# Changing a nanobody against a DUF1840 domain-containing protein

The target was a DUF1840 domain-containing protein from Pseudomonadota.

Target sequence: MMIVFRSEVGPDIMMFDEVAQHMMELMAKEKAGRGVVTVEQLPEAIARLKAAVAADRALHSESQSGDDGENQAPRVGTAQRALPLIELLEISLARQKPVLWGV

Starting nanobody, numbered sequentially rather than by an antibody scheme: QVQLQESGGGLVQAGGSLRLSCAASGTFIIIILMGWYRQAPGKERELVAGITDRGATAYADSVKSRFTISRDNAKNTVYLQMNSLKPEDTAVYYCAAKTLANPSRRYWGQGTQVTVSS

Here is the predicted structure of the unmutated complex.
Amino acid sequence: MMIVFRSEVGPDIMMFDEVAQHMMELMAKEKAGRGVVTVEQLPEAIARLKAAVAADRALHSESQSGDDGENQAPRVGTAQRALPLIELLEISLARQKPVLWGV
Amino acid sequence: QVQLQESGGGLVQAGGSLRLSCAASGTFIIIILMGWYRQAPGKERELVAGITDRGATAYADSVKSRFTISRDNAKNTVYLQMNSLKPEDTAVYYCAAKTLANPSRRYWGQGTQVTVSS
Repeated sequence: MMIVFRSEVGPDIMMFDEVAQHMMELMAKEKAGRGVVTVEQLPEAIARLKAAVAADRALHSESQSGDDGENQAPRVGTAQRALPLIELLEISLARQKPVLWGV
Repeated sequence: QVQLQESGGGLVQAGGSLRLSCAASGTFIIIILMGWYRQAPGKERELVAGITDRGATAYADSVKSRFTISRDNAKNTVYLQMNSLKPEDTAVYYCAAKTLANPSRRYWGQGTQVTVSS
């Protein structure tokens, strides 16, 4: 199943259900097929996702420097998939619009 | 009602390519999400790729970089370009869609067989 995060402003962000539920958990939202990040909630949601991305990058950077410093793009962690969603949330905060899913 | 018609399946050698099509039809339909699922014998149906009416896409990790989903909004049609096919891609491929009028419901096509031989 796919979940689409949508705002009046900015692009759709589509994720598979398992990844999307992880994003909901990170944003301190219920893992549900329908929901909203209100304008008042956007700053905290953005901060939570950014912290998760930073933690995930530190973990993967540490692992990469130990074993696989040379070839392909680094293994992408689940939190790093939050980057396009963070961008949507930031655009939505700037334009004072909520972000919804399941609609 | 929404009706989905898949085409383009068939038998192909490993390393080859196929292009699947799915045309959506119906009275007063606005399609907001279309995608491709596949089901191999003895396995659960899995999402392969999806595309929104605004052009955002997502892919299963197993097909990333090899498959490309696209849509022709004027024809209410989505395509799945499948390159570098492997025997593991053998499955029945199903088109699915969601409409603006009934966003909680998913509509399914009848499926098209894709068989990749070595």

All structures and binding effects were computed, not measured.

## Design 1

Changing binder Ile32 to Asn, in CDR1, left predicted affinity about the same. Neither version could be placed reliably on the target, so there were no contacts to interpret. The starting sequence remained the current lead.

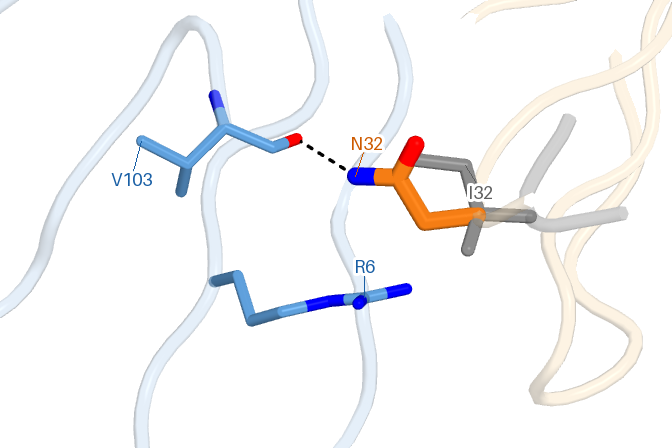
Binder Ile32 (gray) to Asn (orange), with target Arg6 and Val103 (blue). Dashes in these pictures mark polar contacts in a single prediction; the description keeps to bonds found in a majority of the models.

## Design 2

Binder Ile32 to Val was flagged as a predicted affinity gain. The nanobody now docked convincingly, with Val32 against target Val103, where a shorter hydrophobic side chain may have fitted more easily. This became the current lead.

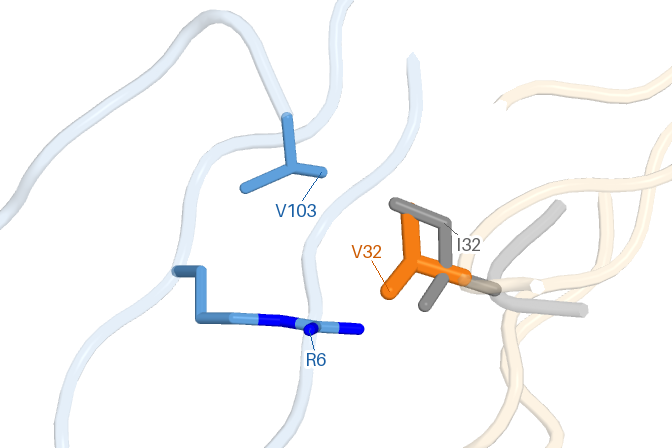
Ile32 to Val, with target Arg6 and Val103.

## Design 3

Binder Gly50 to Leu (CDR2) with Arg106 to Phe (CDR3) was predicted to be affinity-reducing. Gly50 had grazed target Met2 and Met14, and Arg106 had rested against target Met1. Reliable docking disappeared, perhaps because leucine crowded the methionines, though either change could have been responsible.

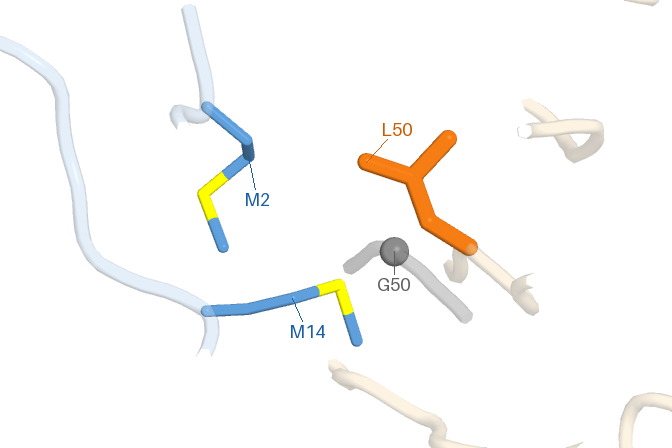
Gly50 to Leu, with target Met2 and Met14.

## Design 4

With binder Leu33 to Pro and Ser104 to Asp introduced, predicted affinity rose. In CDR3, Asp104 formed a salt bridge to target Arg34, where serine had lacked a steady partner. Pro33 met target Val4 and Met14 more lightly than leucine had, and binder Pro103 left target Val103. The charge pairing may have outweighed the lost packing. Both changes were kept.

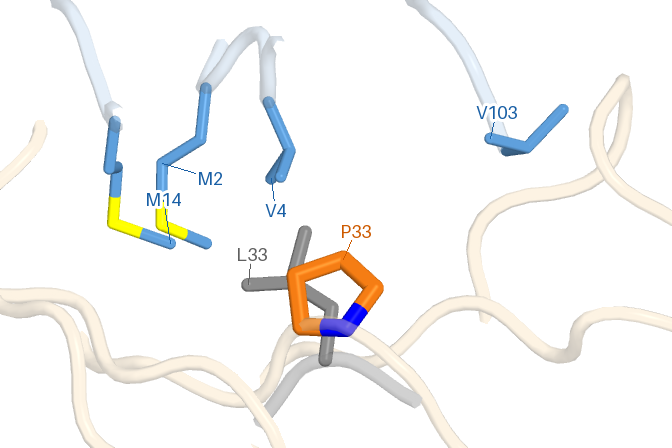
Leu33 to Pro, with target Met2, Val4, Met14 and Val103.

## Design 5

With Val32 to Asn, Ala56 to Phe and Leu100 to Ser, the binder was expected to bind much as before. Phe56 reached target Pro11 as well as Asp12, and Ser100 traded packing against target Val103 for a backbone hydrogen bond to Arg34. Asn32 made only glancing contacts, and binder Asp104 lost its salt bridge. Gains and losses may have cancelled, and design 4 remained the current lead.

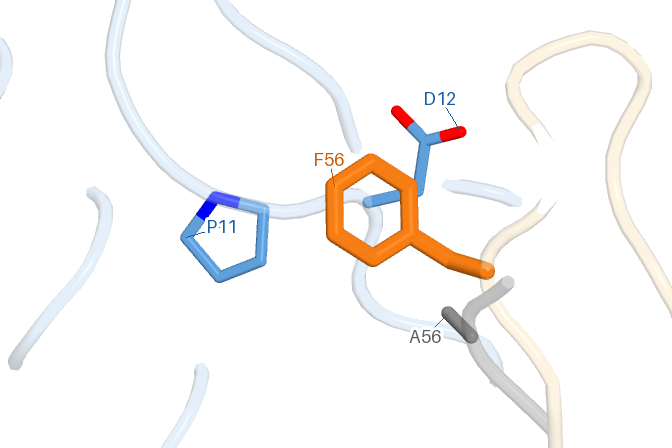
Ala56 to Phe, with target Pro11 and Asp12.

## Design 6

Changing binder Met34 to Phe and Ala56 to Phe lowered predicted affinity sharply. Met34 had brushed target Met2, and Ala56 had met target Asp12, but no dependable complex now emerged. Since design 5 had accommodated Phe56, the rigid ring at 34 was the likelier problem.

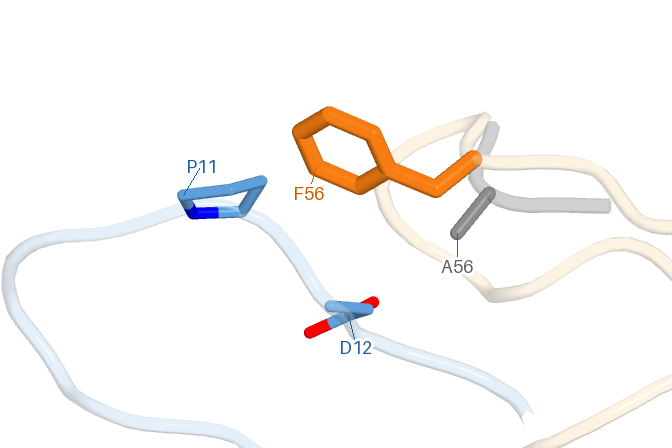
Ala56 to Phe, with target Pro11 and Asp12.

## Design 7

Binder Gly35 to Ala, Arg54 to Ala and Asp104 to Tyr were flagged for a large predicted affinity loss. They removed the charges that had paired Arg54 with target Asp12 and Asp104 with target Arg34, and added a methyl group near target Met2. Any of these could explain why docking became uncertain.

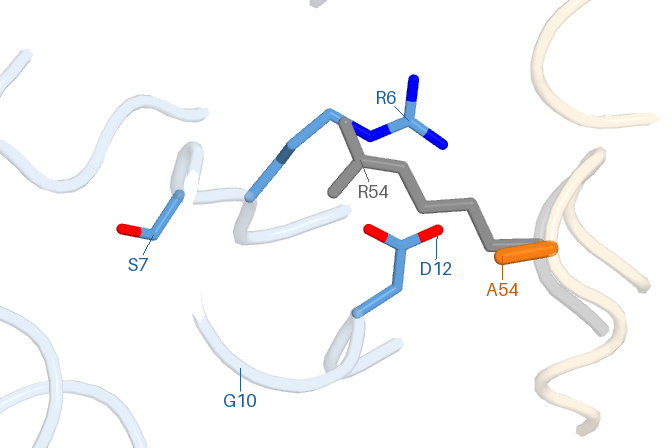
Arg54 to Ala, laid onto the earlier pose, with target Arg6, Ser7, Gly10 and Asp12.

## Design 8

The combination of binder Ala56 to Phe, Lys98 to Val and Leu100 to Ser was computed to be affinity-enhancing. Lys98 had lacked a steady partner, whereas Val98 settled against target Met2, a hydrophobic strand residue that plausibly suited it. Phe56 again reached target Pro11, and Ser100 made a backbone hydrogen bond to target Arg34 while staying against Val103.

Binder Val32 shifted from target Val103 to Val4, and Pro33 closed onto target Met2 and Val4, although the Asp104 salt bridge was lost. Comparison with design 5 hinted that Val98 helped, but position 32 also differed. This became the current lead.

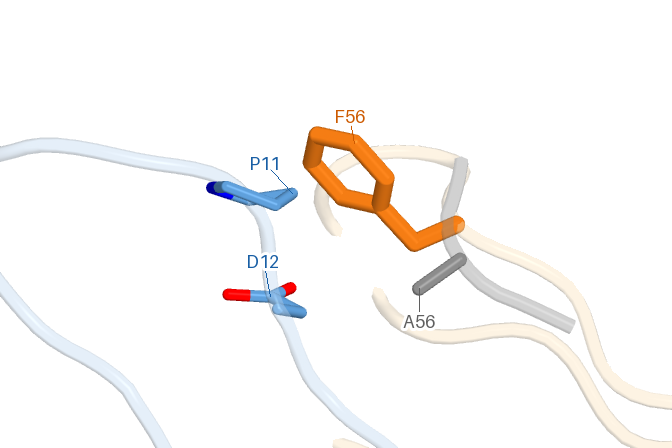
Ala56 to Phe, with target Pro11 and Asp12.

## Design 9

Once binder Val32 to Asn and Arg106 to Lys were introduced, modelled affinity rose. Lys106 preserved arginine's contact with target Met2 and salt bridge to Asp17, and also reached Met1. Binder framework residue Tyr37 gained a hydrogen bond to that same aspartate, perhaps given room by the slimmer lysine. Asn32 only skimmed target Val4 and Arg6, and binder Ser100 left target Val103. Both changes entered the current lead, their separate effects unresolved.

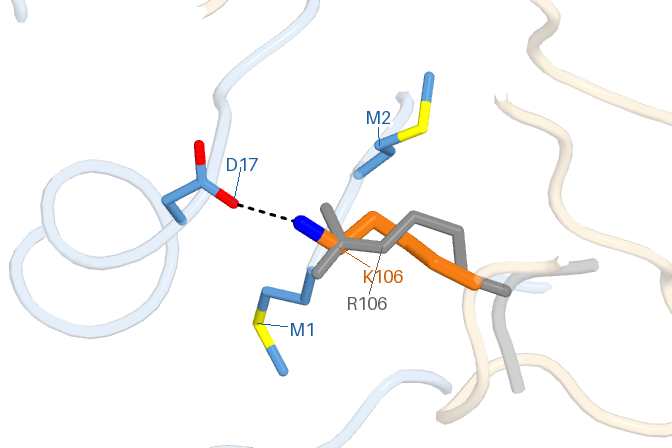
Arg106 to Lys, with target Met1, Met2 and Asp17.

## Design 10

With Asn32 to Met, Asp53 to Gln and Val98 to Phe, the binder was expected to bind far less tightly. It had no trustworthy placement. Glutamine lacked the charge that had paired Asp53 with target Arg6, while the larger residues at 98 and 32 may have crowded target Met2 and Val4.

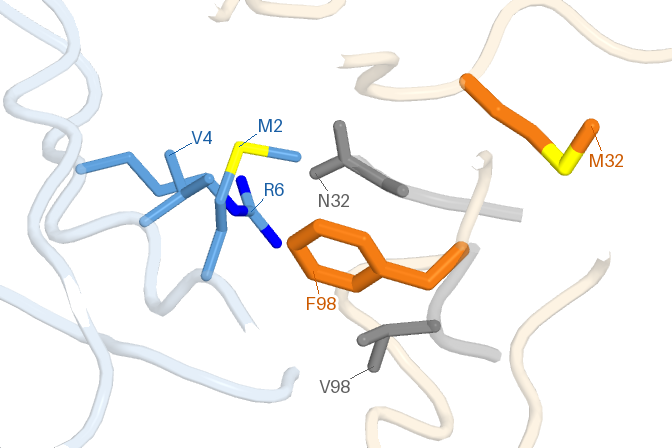
Val98 to Phe and Asn32 to Met, with target Met2, Val4 and Arg6.

## Design 11

Changing binder Gly50 to Pro and Thr52 to Ser greatly lowered predicted affinity. Ser52 kept the hydrogen bond to target Asp12 but, lacking threonine's methyl group, lost target Val4 and Met14. Pro50 pressed against target Met2 and Met14, yet binder Arg54 lost packing and Tyr37 lost its hydrogen bond. Proline may also have strained the backbone.

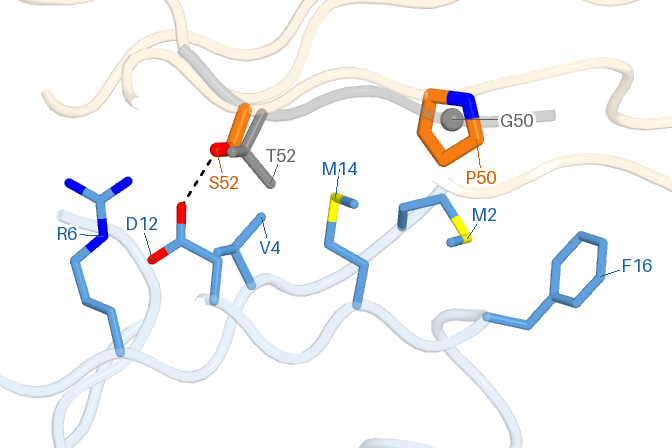
Thr52 to Ser and Gly50 to Pro, with target Met2, Val4, Asp12 and Met14.

## Design 12

Binder Ile51 to Met with Phe56 to His was flagged as a large predicted loss of affinity. Position 51 still brushed target Met14, and His56 still lay against target Pro11 and Asp12, so local contacts explained little. The nanobody shifted, however, separating its Arg54 from the target Gly10 backbone and its Lys106 from target Met1.

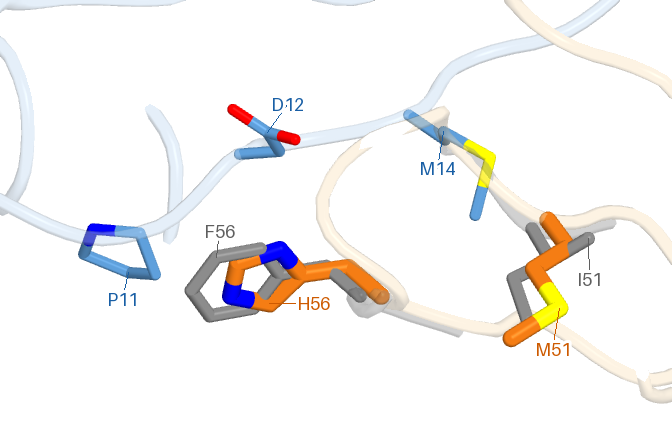
Phe56 to His and Ile51 to Met, with target Pro11, Asp12 and Met14.

## Design 13

Binder Val98 to Asp, Pro103 to Asn and Lys106 to Arg were together predicted to be strongly affinity-reducing. No clear binding mode remained. Aspartate put a charge where valine had met target Met2, and asparagine replaced a rigid ring that had lain against target Gly33 and Arg34. Both seemed likelier causes than Arg106, which earlier leads had carried.

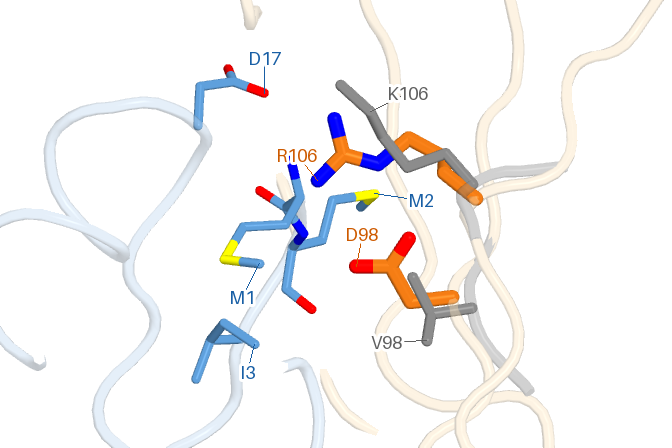
Lys106 to Arg and Val98 to Asp, laid onto the earlier pose, with target Met1, Met2, Ile3 and Asp17.

## Design 14

With binder Phe56 to Gly and Lys106 to Glu introduced, computed affinity fell steeply. Glycine gave up the ring's packing against target Pro11 and Asp12. Glu106 hydrogen-bonded to the target Met2 backbone but lost the salt bridge to Asp17, which it probably repelled. Binder Tyr37 also lost its hydrogen bond there.

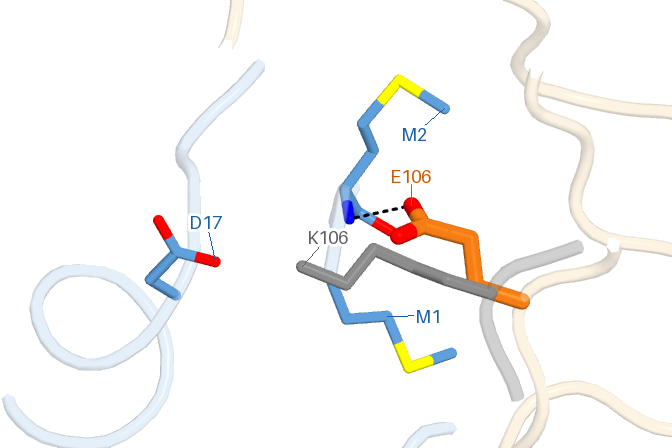
Lys106 to Glu, with target Met1, Met2 and Asp17.

## Design 15

With Arg54 to His and Asp104 to Leu, the binder was expected to hold the target much more weakly. Its placement became unreliable. Arg54 had bonded to target Asp12 and the Gly10 backbone, a role that shorter, mostly neutral histidine probably could not fill. Leucine also lacked the polar side chain of Asp104, which had hydrogen-bonded to the target Gly33 backbone.

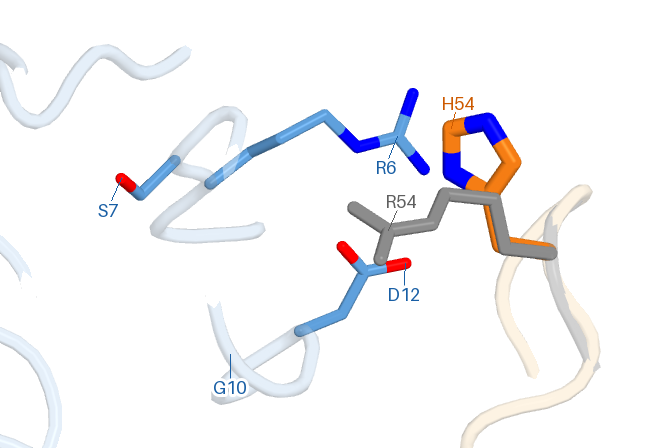
Arg54 to His, laid onto the earlier pose, with target Arg6, Ser7, Gly10 and Asp12.

## Design 16

Changing binder Asp53 to Glu, Thr57 to Gly and Lys106 to Trp cut predicted affinity severely. Glu53 kept its charge yet lost the salt bridge to target Arg6, suggesting that length mattered. Trp106 still covered target Met1 and Met2 but formed no salt bridge to Asp17, and binder Ala96 and Val98 came away from Met2. Gly57 lost a faint contact with target Met14.

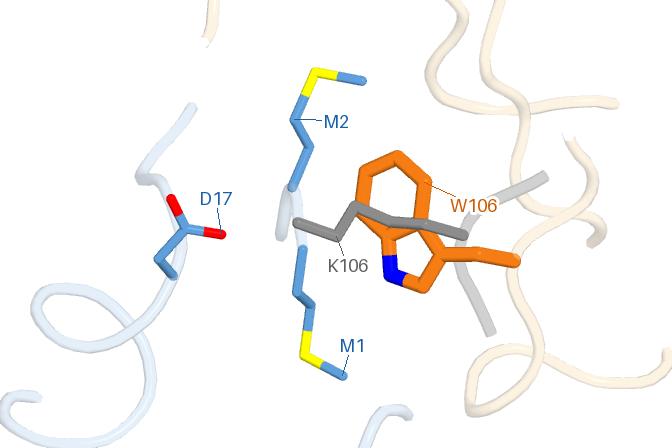
Lys106 to Trp, with target Met1, Met2 and Asp17.

## Design 17

Binder Arg54 to Ser with Lys106 to Arg was flagged for a steep drop in predicted affinity. No convincing complex formed. Arg106 had paired with target Asp17 before, so suspicion fell mainly on serine, which could not replace Arg54's salt bridge to target Asp12.

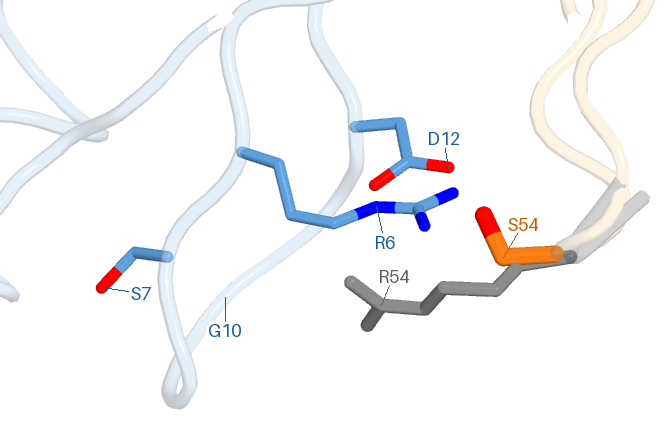
Arg54 to Ser, laid onto the earlier pose, with target Arg6, Ser7, Gly10 and Asp12.

## Design 18

Binder Thr57 to Ala with Val98 to Asp was computed to be strongly affinity-reducing. Docking was again uncertain. Thr57 had only grazed target Met14, so a charge beside hydrophobic target Met2 seemed the greater cost, as in design 13.

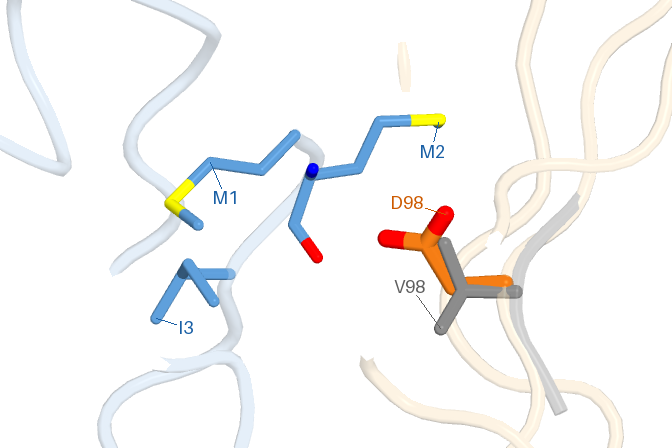
Val98 to Asp, laid onto the earlier pose, with target Met1, Met2 and Ile3.

## What the predictions favored

Design 9 was the best overall, with a confidently modelled interface and far better predicted binding than the start. It carried Asn32, Pro33, Phe56, Val98, Ser100, Asp104 and Lys106.

Final sequence: QVQLQESGGGLVQAGGSLRLSCAASGTFIIINPMGWYRQAPGKERELVAGITDRGFTAYADSVKSRFTISRDNAKNTVYLQMNSLKPEDTAVYYCAAVTSANPDRKYWGQGTQVTVSS

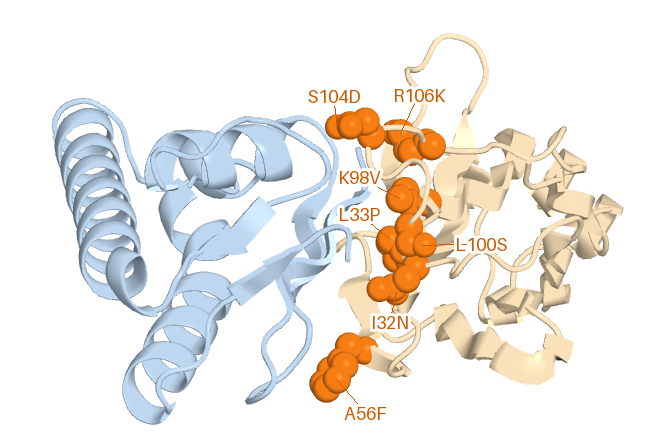
The final complex, with the target pale blue, the binder pale orange and side chains that differ from the start as orange spheres.

The predictions favored compact binder side chains over the target's hydrophobic strands: Pro33 and Thr52 against Val4 and Met14, and Ala96 and Val98 against Met2. Around these, they favored matched charges, with binder Asp53, Arg54 and Lys106 facing target Arg6, Asp12 and Asp17, respectively, and binder Tyr37 supporting the last pair. On the target's loops, binder Phe56 supplied a ring against Pro11, while binder Ser100, Pro103 and Asp104 met Gly33 and Arg34 through hydrogen bonds and packing.

Because most changes came in groups, these individual preferences remained inferences. On the binder, the predictions argued against bulk at 34 or 50, a charge or large ring at 98, trimming Thr52 or Phe56, replacing Asp53 or Arg54, and giving up the positive charge at 106.